# Substitutions in a nanobody against a Ramlibacter protein

The target was the transcriptional regulators-like protein from Ramlibacter.

Target sequence, possibly a single domain: MAKVPSKALQVLAANLERLIAEHKELNSQPKLAAAAKIDQKTVYRIVTKQNEPSTDKLEKLAKALGVQTWQLLVPGLKPGALPELAVKETSEV

Starting nanobody: QVQLQESGGGLVQPGGSLRLSCAASGSTFGIELMGWYRQVPGKERELVATITSDDFKLFADSARGRFTISRGNAKNTVYLQMNNLKPEDTAVYYCWSLKEGDGYTQTWGQGTQVTVSS

Predicted structure:
Amino acid sequence: MAKVPSKALQVLAANLERLIAEHKELNSQPKLAAAAKIDQKTVYRIVTKQNEPSTDKLEKLAKALGVQTWQLLVPGLKPGALPELAVKETSEV
Amino acid sequence: QVQLQESGGGLVQPGGSLRLSCAASGSTFGIELMGWYRQVPGKERELVATITSDDFKLFADSARGRFTISRGNAKNTVYLQMNNLKPEDTAVYYCWSLKEGDGYTQTWGQGTQVTVSS
């Protein structure tokens, strides 16, 4: 019996759908799965909000898509406007 | 708007444990992620763990299996339980939050020193 997907899984699924749809090369679930070196059924289950992925699988998906892993969990992630971690300070003057 | 207060750092022997706490205050509605980064002098801050508003957890390889992340009952406090500490875990640990909004707002705590040394 399917349970209500977590907010995190809903965010992740929506982000993956958007990233796939706008990606010039990895524009299908099979292509993303191949690039990420994970099982195609795993990508399908994540995108259809059936399973939460492990940290390892999230890292593989992020690497394939050219984003940082935590960015996949940010609601409304836009491929052309990725939030950057705001920690870099210029220490040289 | 958001303020983060860390506590729980200190000096511990190898193999020991520490529990870091981070309390968020101010305009906390809309915080989507909270977590911990650490920084060794001369290196960039690195992810240790994050937790979403509904308790989905992400760990760096270095933390997996030894550290856990959790929320307090009120959900404005996040804990990092660090077990089996090693000298390479010595760093300043920063609480971090990401609040949803136009352009997303990131907030950092001031950091708490963790030193693992015999």
């Amino acid at each position: 019996m399917a349970k209500v997907p977590s907010k995190a899984l809903q965010v992740l699924a929506a982000n993956l759908e958007r990233l796939i749809a706008e990606h010039k090369e990895l524009n299908s679930q099979p292509k993303l799965a191949a690039a990420a070196k994970i099982d195609q059924k795993t990508v399908y289950r994540i995108v259809t909000k059936q399973n939460e992925p492990s940290t390892d699988k999230l890292e593989k998906l992020a690497k394939a898509l050219g984003v940082q892993t935590w960015q996949l969990l940010v609601p409304g992630l836009k491929p052309g406007a990725l939030p950057e971690l705001a920690v870099k300070e210029t220490s040289e003057v | 708007q958001v303020q983060l207060q860390e506590s729980g750092g200190g000096l511990v022997q190898p193999g020991g444990s520490l529990r870091l706490s981070c309390a968020a205050s101010g305009s906390t509605f809309g915080i989507e992620l909270m977590g911990w980064y650490r920084q060794v002098p001369g290196k960039e801050r690195e992810l240790v763990a994050t937790i979403t508003s509904d308790d989905f957890k992400l760990f760096a390889d270095s933390a997996r299996g030894r550290f856990t992340i959790s929320r307090g009952n009120a959900k404005n406090t996040v804990y990092l339980q660090m077990n089996n500490l090693k000298p390479e875990d010595t760093a300043v640990y920063y609480c971090w939050s990401l609040k949803e909004g136009d352009g997303y707002t990131q907030t950092w705590g001031q950091g708490t020193q963790v030193t693992v040394s015999s």

Nothing here was measured in a laboratory; both the structures and the effects on binding are computational predictions.

Round 1. The first substitution was phenylalanine 56 to tyrosine, in the nanobody's CDR2 loop (each chain is numbered sequentially). Phe56 lay against target Ala8, Glu52, Leu58 and Leu73. Computed binding hardly moved, and the starting design was kept. Tyrosine preserved those contacts and added a hydrogen bond to the backbone of target Pro53, which may only have repaid the cost of taking its hydroxyl out of water.

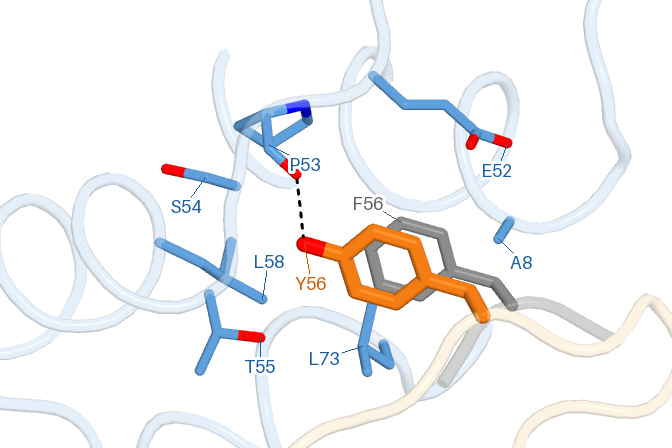
Phenylalanine 56 (gray) to tyrosine (orange), with target residues including Ala8, Pro53, Leu58 and Leu73 in blue. In every panel, a dashed line is a polar contact in that particular model; the text goes by what most predictions agree on, which may be fewer bonds.

Round 2. Serine 53 to aspartate, aspartate 54 to histidine and phenylalanine 56 to tyrosine were combined with tyrosine 104 to phenylalanine in CDR3. Ser53 grazed target Lys7, Asp54 hydrogen-bonded to the target backbone at Lys7 and Ala8, and Tyr104 did so at Pro75. The variant was predicted to bind far more weakly. It could not be placed reliably on the target, so the cause was unclear, although Tyr56 alone had been tolerated.

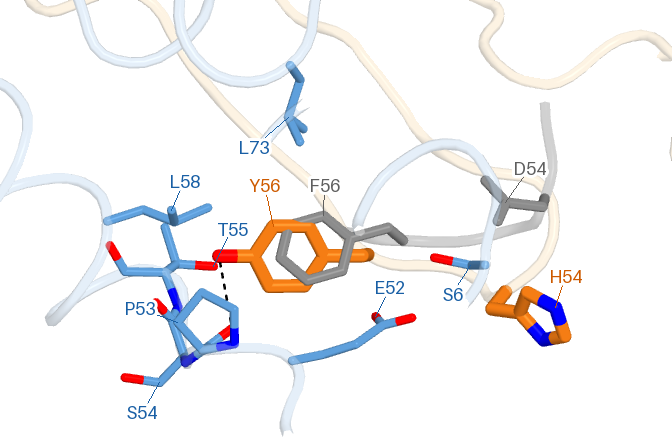
Phenylalanine 56 to tyrosine and aspartate 54 to histidine, with target Ser6, Glu52, Leu58 and Leu73.

Round 3. Leucine 33 to threonine in CDR1 accompanied glutamate 100 to arginine, aspartate 102 to glycine and glutamine 106 to isoleucine in CDR3. Leu33 touched target Leu73, Glu100 skimmed target Pro75, Asp102 had no lasting partner, and Gln106 hydrogen-bonded to the backbone of target Glu84 and Ala86. Computed binding went down. With no dependable model of the complex, no single substitution could be blamed.

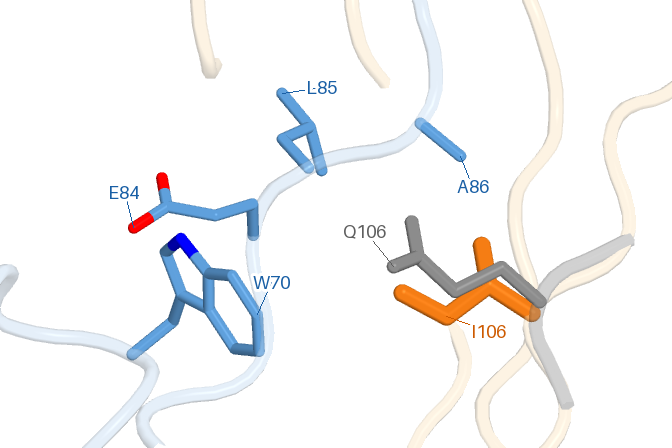
Glutamine 106 to isoleucine, overlaid on the earlier pose, with target Trp70, Glu84, Leu85 and Ala86.

Round 4. Tryptophan 96 to methionine replaced a CDR3 ring that rested on target Trp70 and Leu85. This was predicted to be very harmful. The new binding geometry was uncertain, but a slim, flexible methionine probably could not stand in for a broad, rigid ring against these hydrophobic residues.

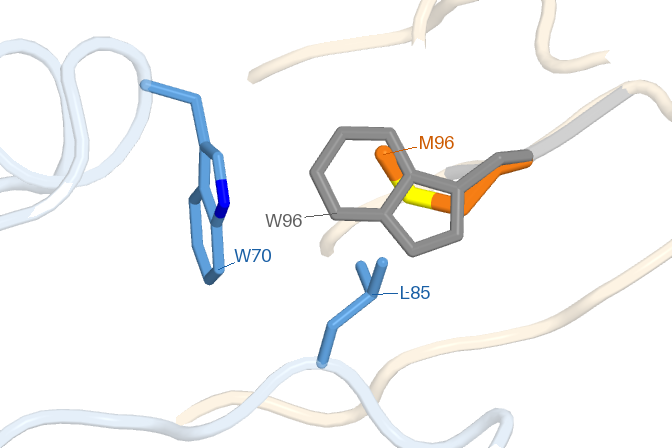
Tryptophan 96 to methionine, overlaid on the earlier pose, with target Trp70 and Leu85.

Round 5. Aspartate 54 to leucine and tyrosine 104 to aspartate altered the residues facing target Lys7 and Ala8, and target Val74 and Pro75, respectively. The pair was far inferior by the score, and no convincing complex emerged. Putting a charge against nonpolar valine and proline may have been costly, though neither change was tested alone.

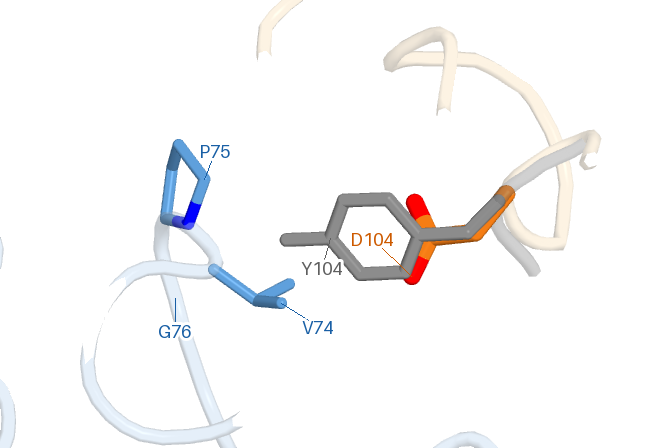
Tyrosine 104 to aspartate, overlaid on the earlier pose, with target Val74, Pro75 and Gly76.

Round 6. Aspartate 54 to tyrosine changed only the CDR2 residue bonded to the backbone of target Lys7 and Ala8. The variant was predicted to bind much more tightly and became the best design so far. Tyr54 still touched both residues, reached target Val11 and Pro75, and hydrogen-bonded to the backbone of target Leu73. Covering more nonpolar surface probably outweighed the losses, which included a salt bridge from binder Glu32 to target Lys7.

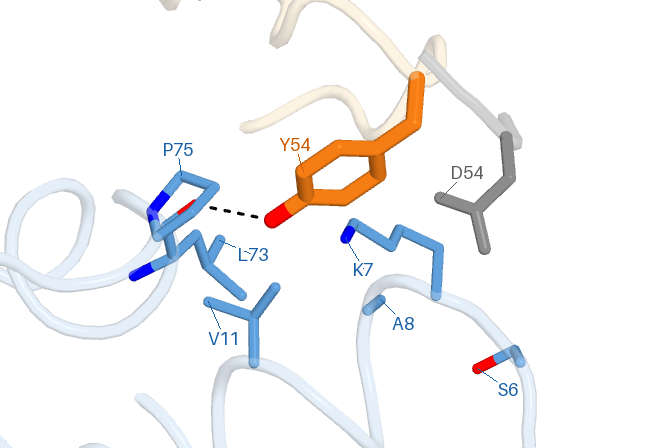
Aspartate 54 to tyrosine, with target Lys7, Ala8, Val11, Leu73 and Pro75.

Round 7. Leucine 33 to valine shortened a side chain that now sat against target Trp70 and Val74. The substitution was predicted to be harmless, but brought no gain and was not kept. Valine only brushed those residues, suggesting that close packing here contributed little.

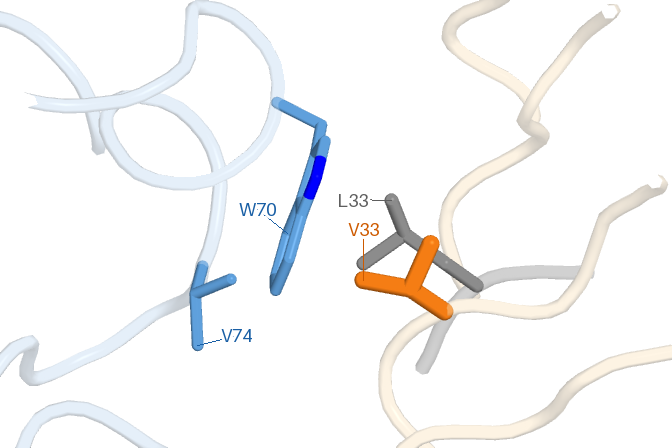
Leucine 33 to valine, with target Trp70 and Val74.

Round 8. Leucine 33 to valine returned alongside glutamine 106 to isoleucine. In the Tyr54 design, Gln106 made only glancing contact with target Glu84 and Leu85. Computed binding went up, and both substitutions were carried forward. Ile106 nestled against target Pro83 and Leu85, while Val33 met target Trp70. Since Val33 alone had been neutral, the gain probably came from giving that hydrophobic stretch a nonpolar partner at position 106.

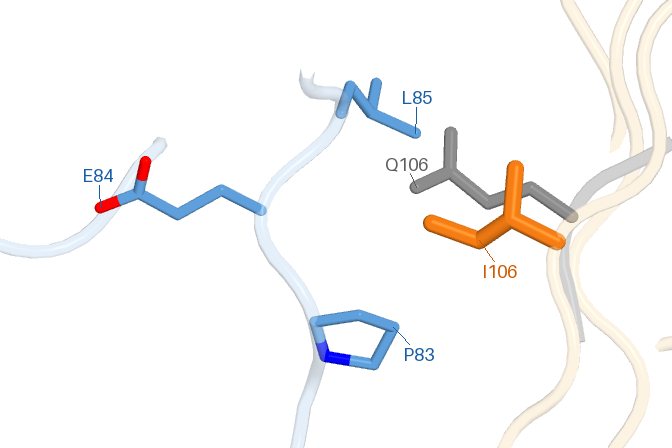
Glutamine 106 to isoleucine, with target Pro83, Glu84 and Leu85.

Round 9. The substitutions were threonine 50 to serine, leucine 58 to arginine, leucine 98 to aspartate and tyrosine 104 to phenylalanine. The threonine and both leucines touched target Trp70, while Tyr104 lay along target Ala81, Leu82 and Pro83. This design was predicted to bind far worse than the best so far, and its placement was unresolved. Introducing charges around the target's tryptophan was a plausible cause.

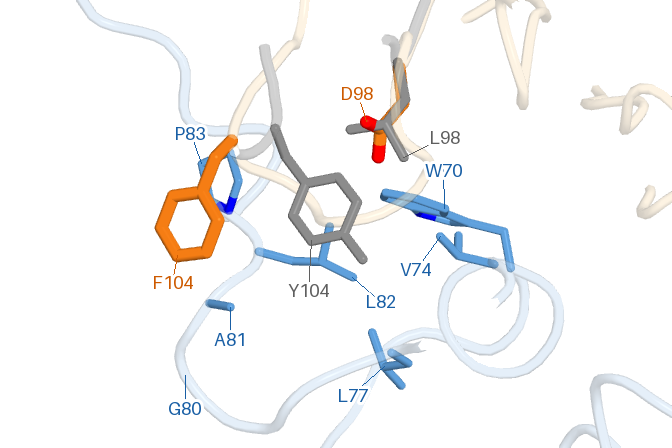
Tyrosine 104 to phenylalanine and leucine 98 to aspartate, overlaid on the earlier pose, with target Trp70, Val74, Leu82 and Pro83.

Round 10. Glutamate 32 to methionine was paired with tyrosine 54 to isoleucine. Both original residues touched target Pro75, and Tyr54 also spanned target Lys7, Ala8, Val11 and Leu73. Computed binding went down sharply, leaving no trustworthy structure. Isoleucine lacks tyrosine's reach and hydroxyl, which may have mattered, but Met32 could have contributed too.

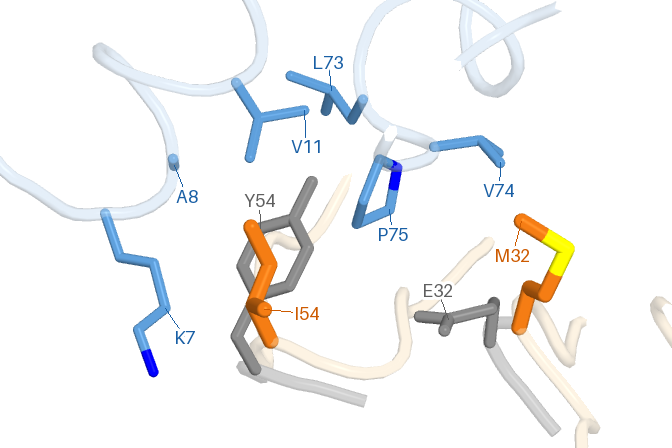
Tyrosine 54 to isoleucine and glutamate 32 to methionine, with target Lys7, Val11, Leu73 and Pro75.

Round 11. Phenylalanine 56 to leucine exchanged the ring lying on target Ala8, Leu58 and Leu73 for a branched side chain. The result was predicted to bind much more weakly. Leucine kept contact with target Ala8 and Leu73 but fell short of target Leu58. Given that tyrosine had been tolerated, this site appeared to prefer an aromatic ring, with hydrophobicity alone being insufficient.

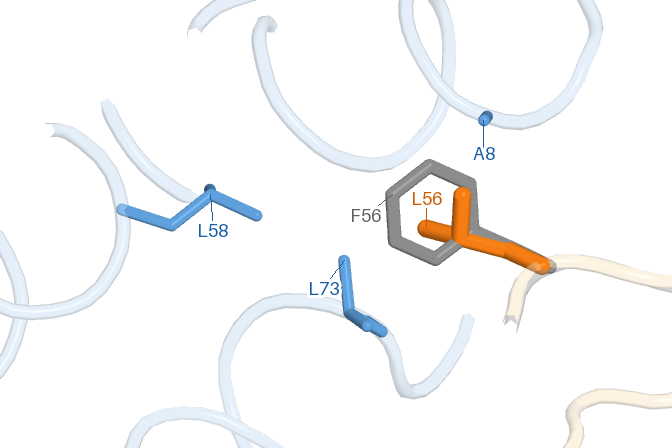
Phenylalanine 56 to leucine, with target Ala8, Leu58 and Leu73.

Round 12. Phenylalanine 56 to glutamate, at that same patch, came with tryptophan 96 to phenylalanine, beside target Trp70 and Leu85. Together they were predicted to be very harmful. No reliable contacts could be read, but either a charge among nonpolar residues or a smaller ring at 96 could have been responsible.

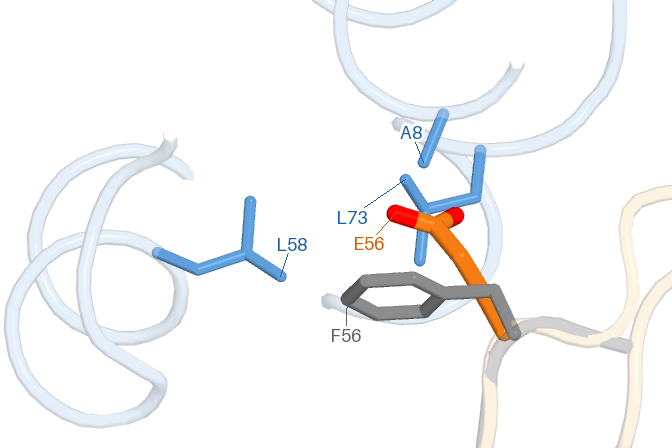
Phenylalanine 56 to glutamate, overlaid on the earlier pose, with target Ala8, Leu58 and Leu73.

Round 13. This round combined glutamate 32 to serine, phenylalanine 59 to asparagine, glutamate 100 to glutamine and aspartate 102 to glycine. Glu32 rested on target Pro75, Phe59 grazed target Glu59, and the others had no consistent contact. The variant was predicted to bind better and became the best design so far. Gln100 hydrogen-bonded to the backbone of target Pro75, Ser32 lightly touched target Val74 and Pro75, and Asn59 and Gly102 found no regular partner. The new bond or the reduced negative charge may have helped, but their effects could not be separated.

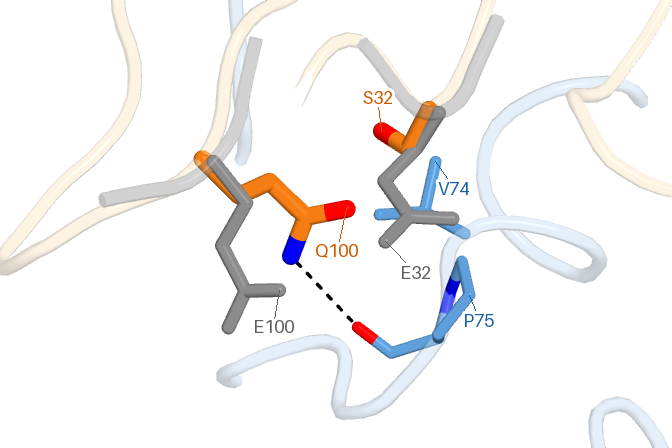
Glutamate 100 to glutamine and glutamate 32 to serine, with target Val74 and Pro75.

Round 14. Phenylalanine 56 to valine was joined by tyrosine 104 to methionine. Phe56 still covered its nonpolar patch, while Tyr104 lined target Ala81 through Pro83 and hydrogen-bonded to the backbone of target Lys78. The variant was inferior by the score. Val56 scarcely reached target Ala8 and Leu73, and Met104 touched target Val74 and Pro83 without the hydrogen bond. Losing either ring could have explained the decline.

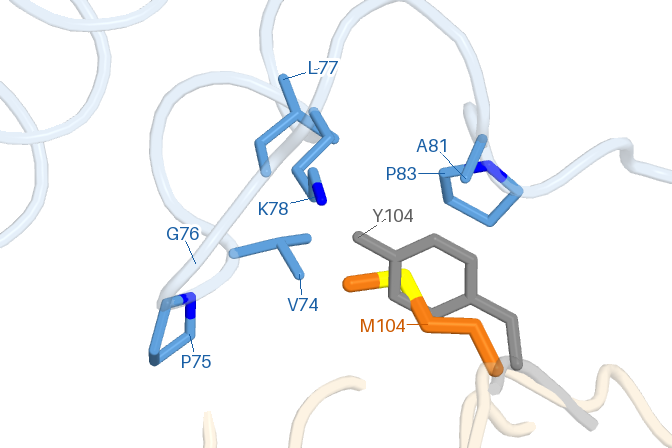
Tyrosine 104 to methionine, with target Val74, Lys78, Ala81 and Pro83.

Round 15. Phenylalanine 29 to serine, valine 33 to leucine, tyrosine 54 to aspartate and glutamine 100 to arginine were made together. Phe29 had no stable contact, Val33 touched target Trp70, and Tyr54 and Gln100 both engaged target Pro75. Computed binding went down. Ser29 stayed unengaged, Leu33 broadened its contacts and Arg100 kept the backbone bond. Asp54 regained its original hydrogen bonds but gave up target Val11, Leu73 and Pro75, making it the likeliest cause in light of round 6.

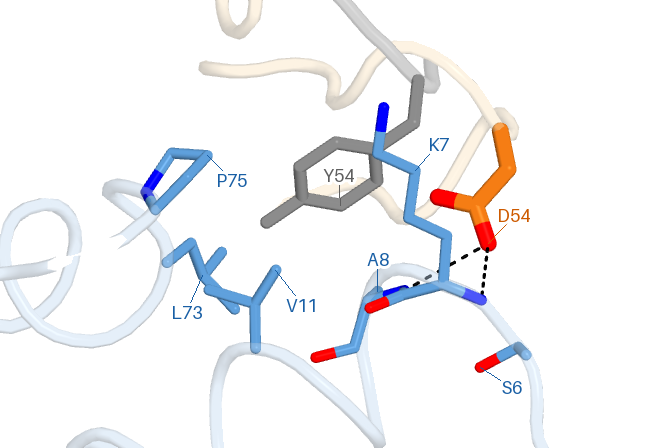
Tyrosine 54 to aspartate, with target Lys7, Ala8, Val11, Leu73 and Pro75.

Round 16. Valine 33 to tyrosine and tryptophan 96 to phenylalanine, both against target Trp70, were combined with tyrosine 54 to phenylalanine and tyrosine 104 to tryptophan. Tyr54 and Tyr104 had each hydrogen-bonded to the target backbone. The design was predicted to bind far worse and had no well-defined placement. Crowding at 33, a smaller ring at 96 and the missing hydroxyls were all possible reasons.

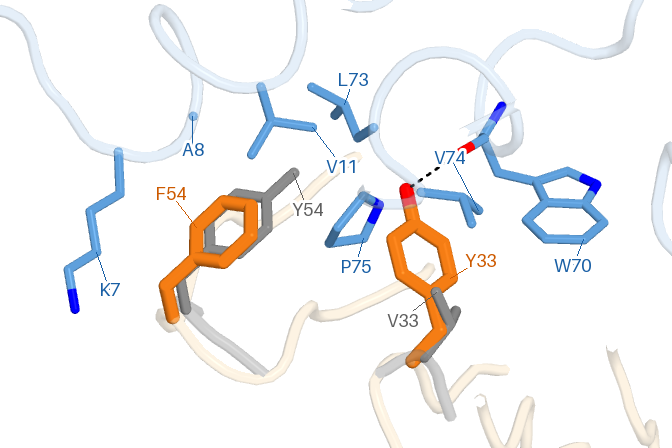
Tyrosine 54 to phenylalanine and valine 33 to tyrosine, with target Ala8, Val11, Trp70, Leu73 and Pro75.

The best design overall came from round 13 and was predicted to bind far more tightly than the starting nanobody. It had acquired Ser32, Val33, Tyr54, Asn59, Gln100, Gly102 and Ile106, and its interface was modelled with confidence.

Final nanobody: QVQLQESGGGLVQPGGSLRLSCAASGSTFGISVMGWYRQVPGKERELVATITSYDFKLNADSARGRFTISRGNAKNTVYLQMNNLKPEDTAVYYCWSLKQGGGYTITWGQGTQVTVSS

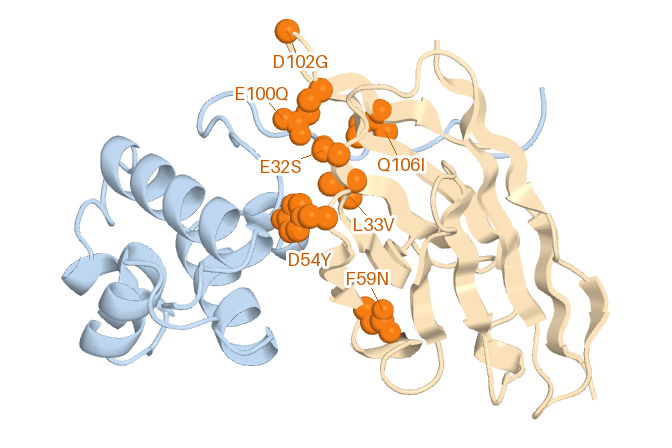
The final complex, with the target in pale blue, the nanobody in pale orange and side chains that differ from the start as orange spheres.

Against this target, the predictions favored a largely hydrophobic interface supported by hydrogen bonds to the target's backbone. The clearest preferences were tyrosine at binder position 54, reaching target Val11 and Pro75; an aromatic ring at 56, covering target Ala8, Leu58 and Leu73; and tryptophan at 96, against target Trp70 and Leu85. Isoleucine at 106 also appeared to suit target Leu85.

Combined substitutions gave weaker support for binder Leu58, Leu98 and Tyr104, and for a hydrogen-bond donor at 100. In the framework, Tyr37 and Trp108 met target Leu85 and Arg64 formed a salt bridge with target Glu59, though none was varied. The predictions argued against trading the rings at 54, 56 or 96 for smaller side chains and, more tentatively, against placing charges on the nonpolar surface around target Trp70, Leu73 and Val74.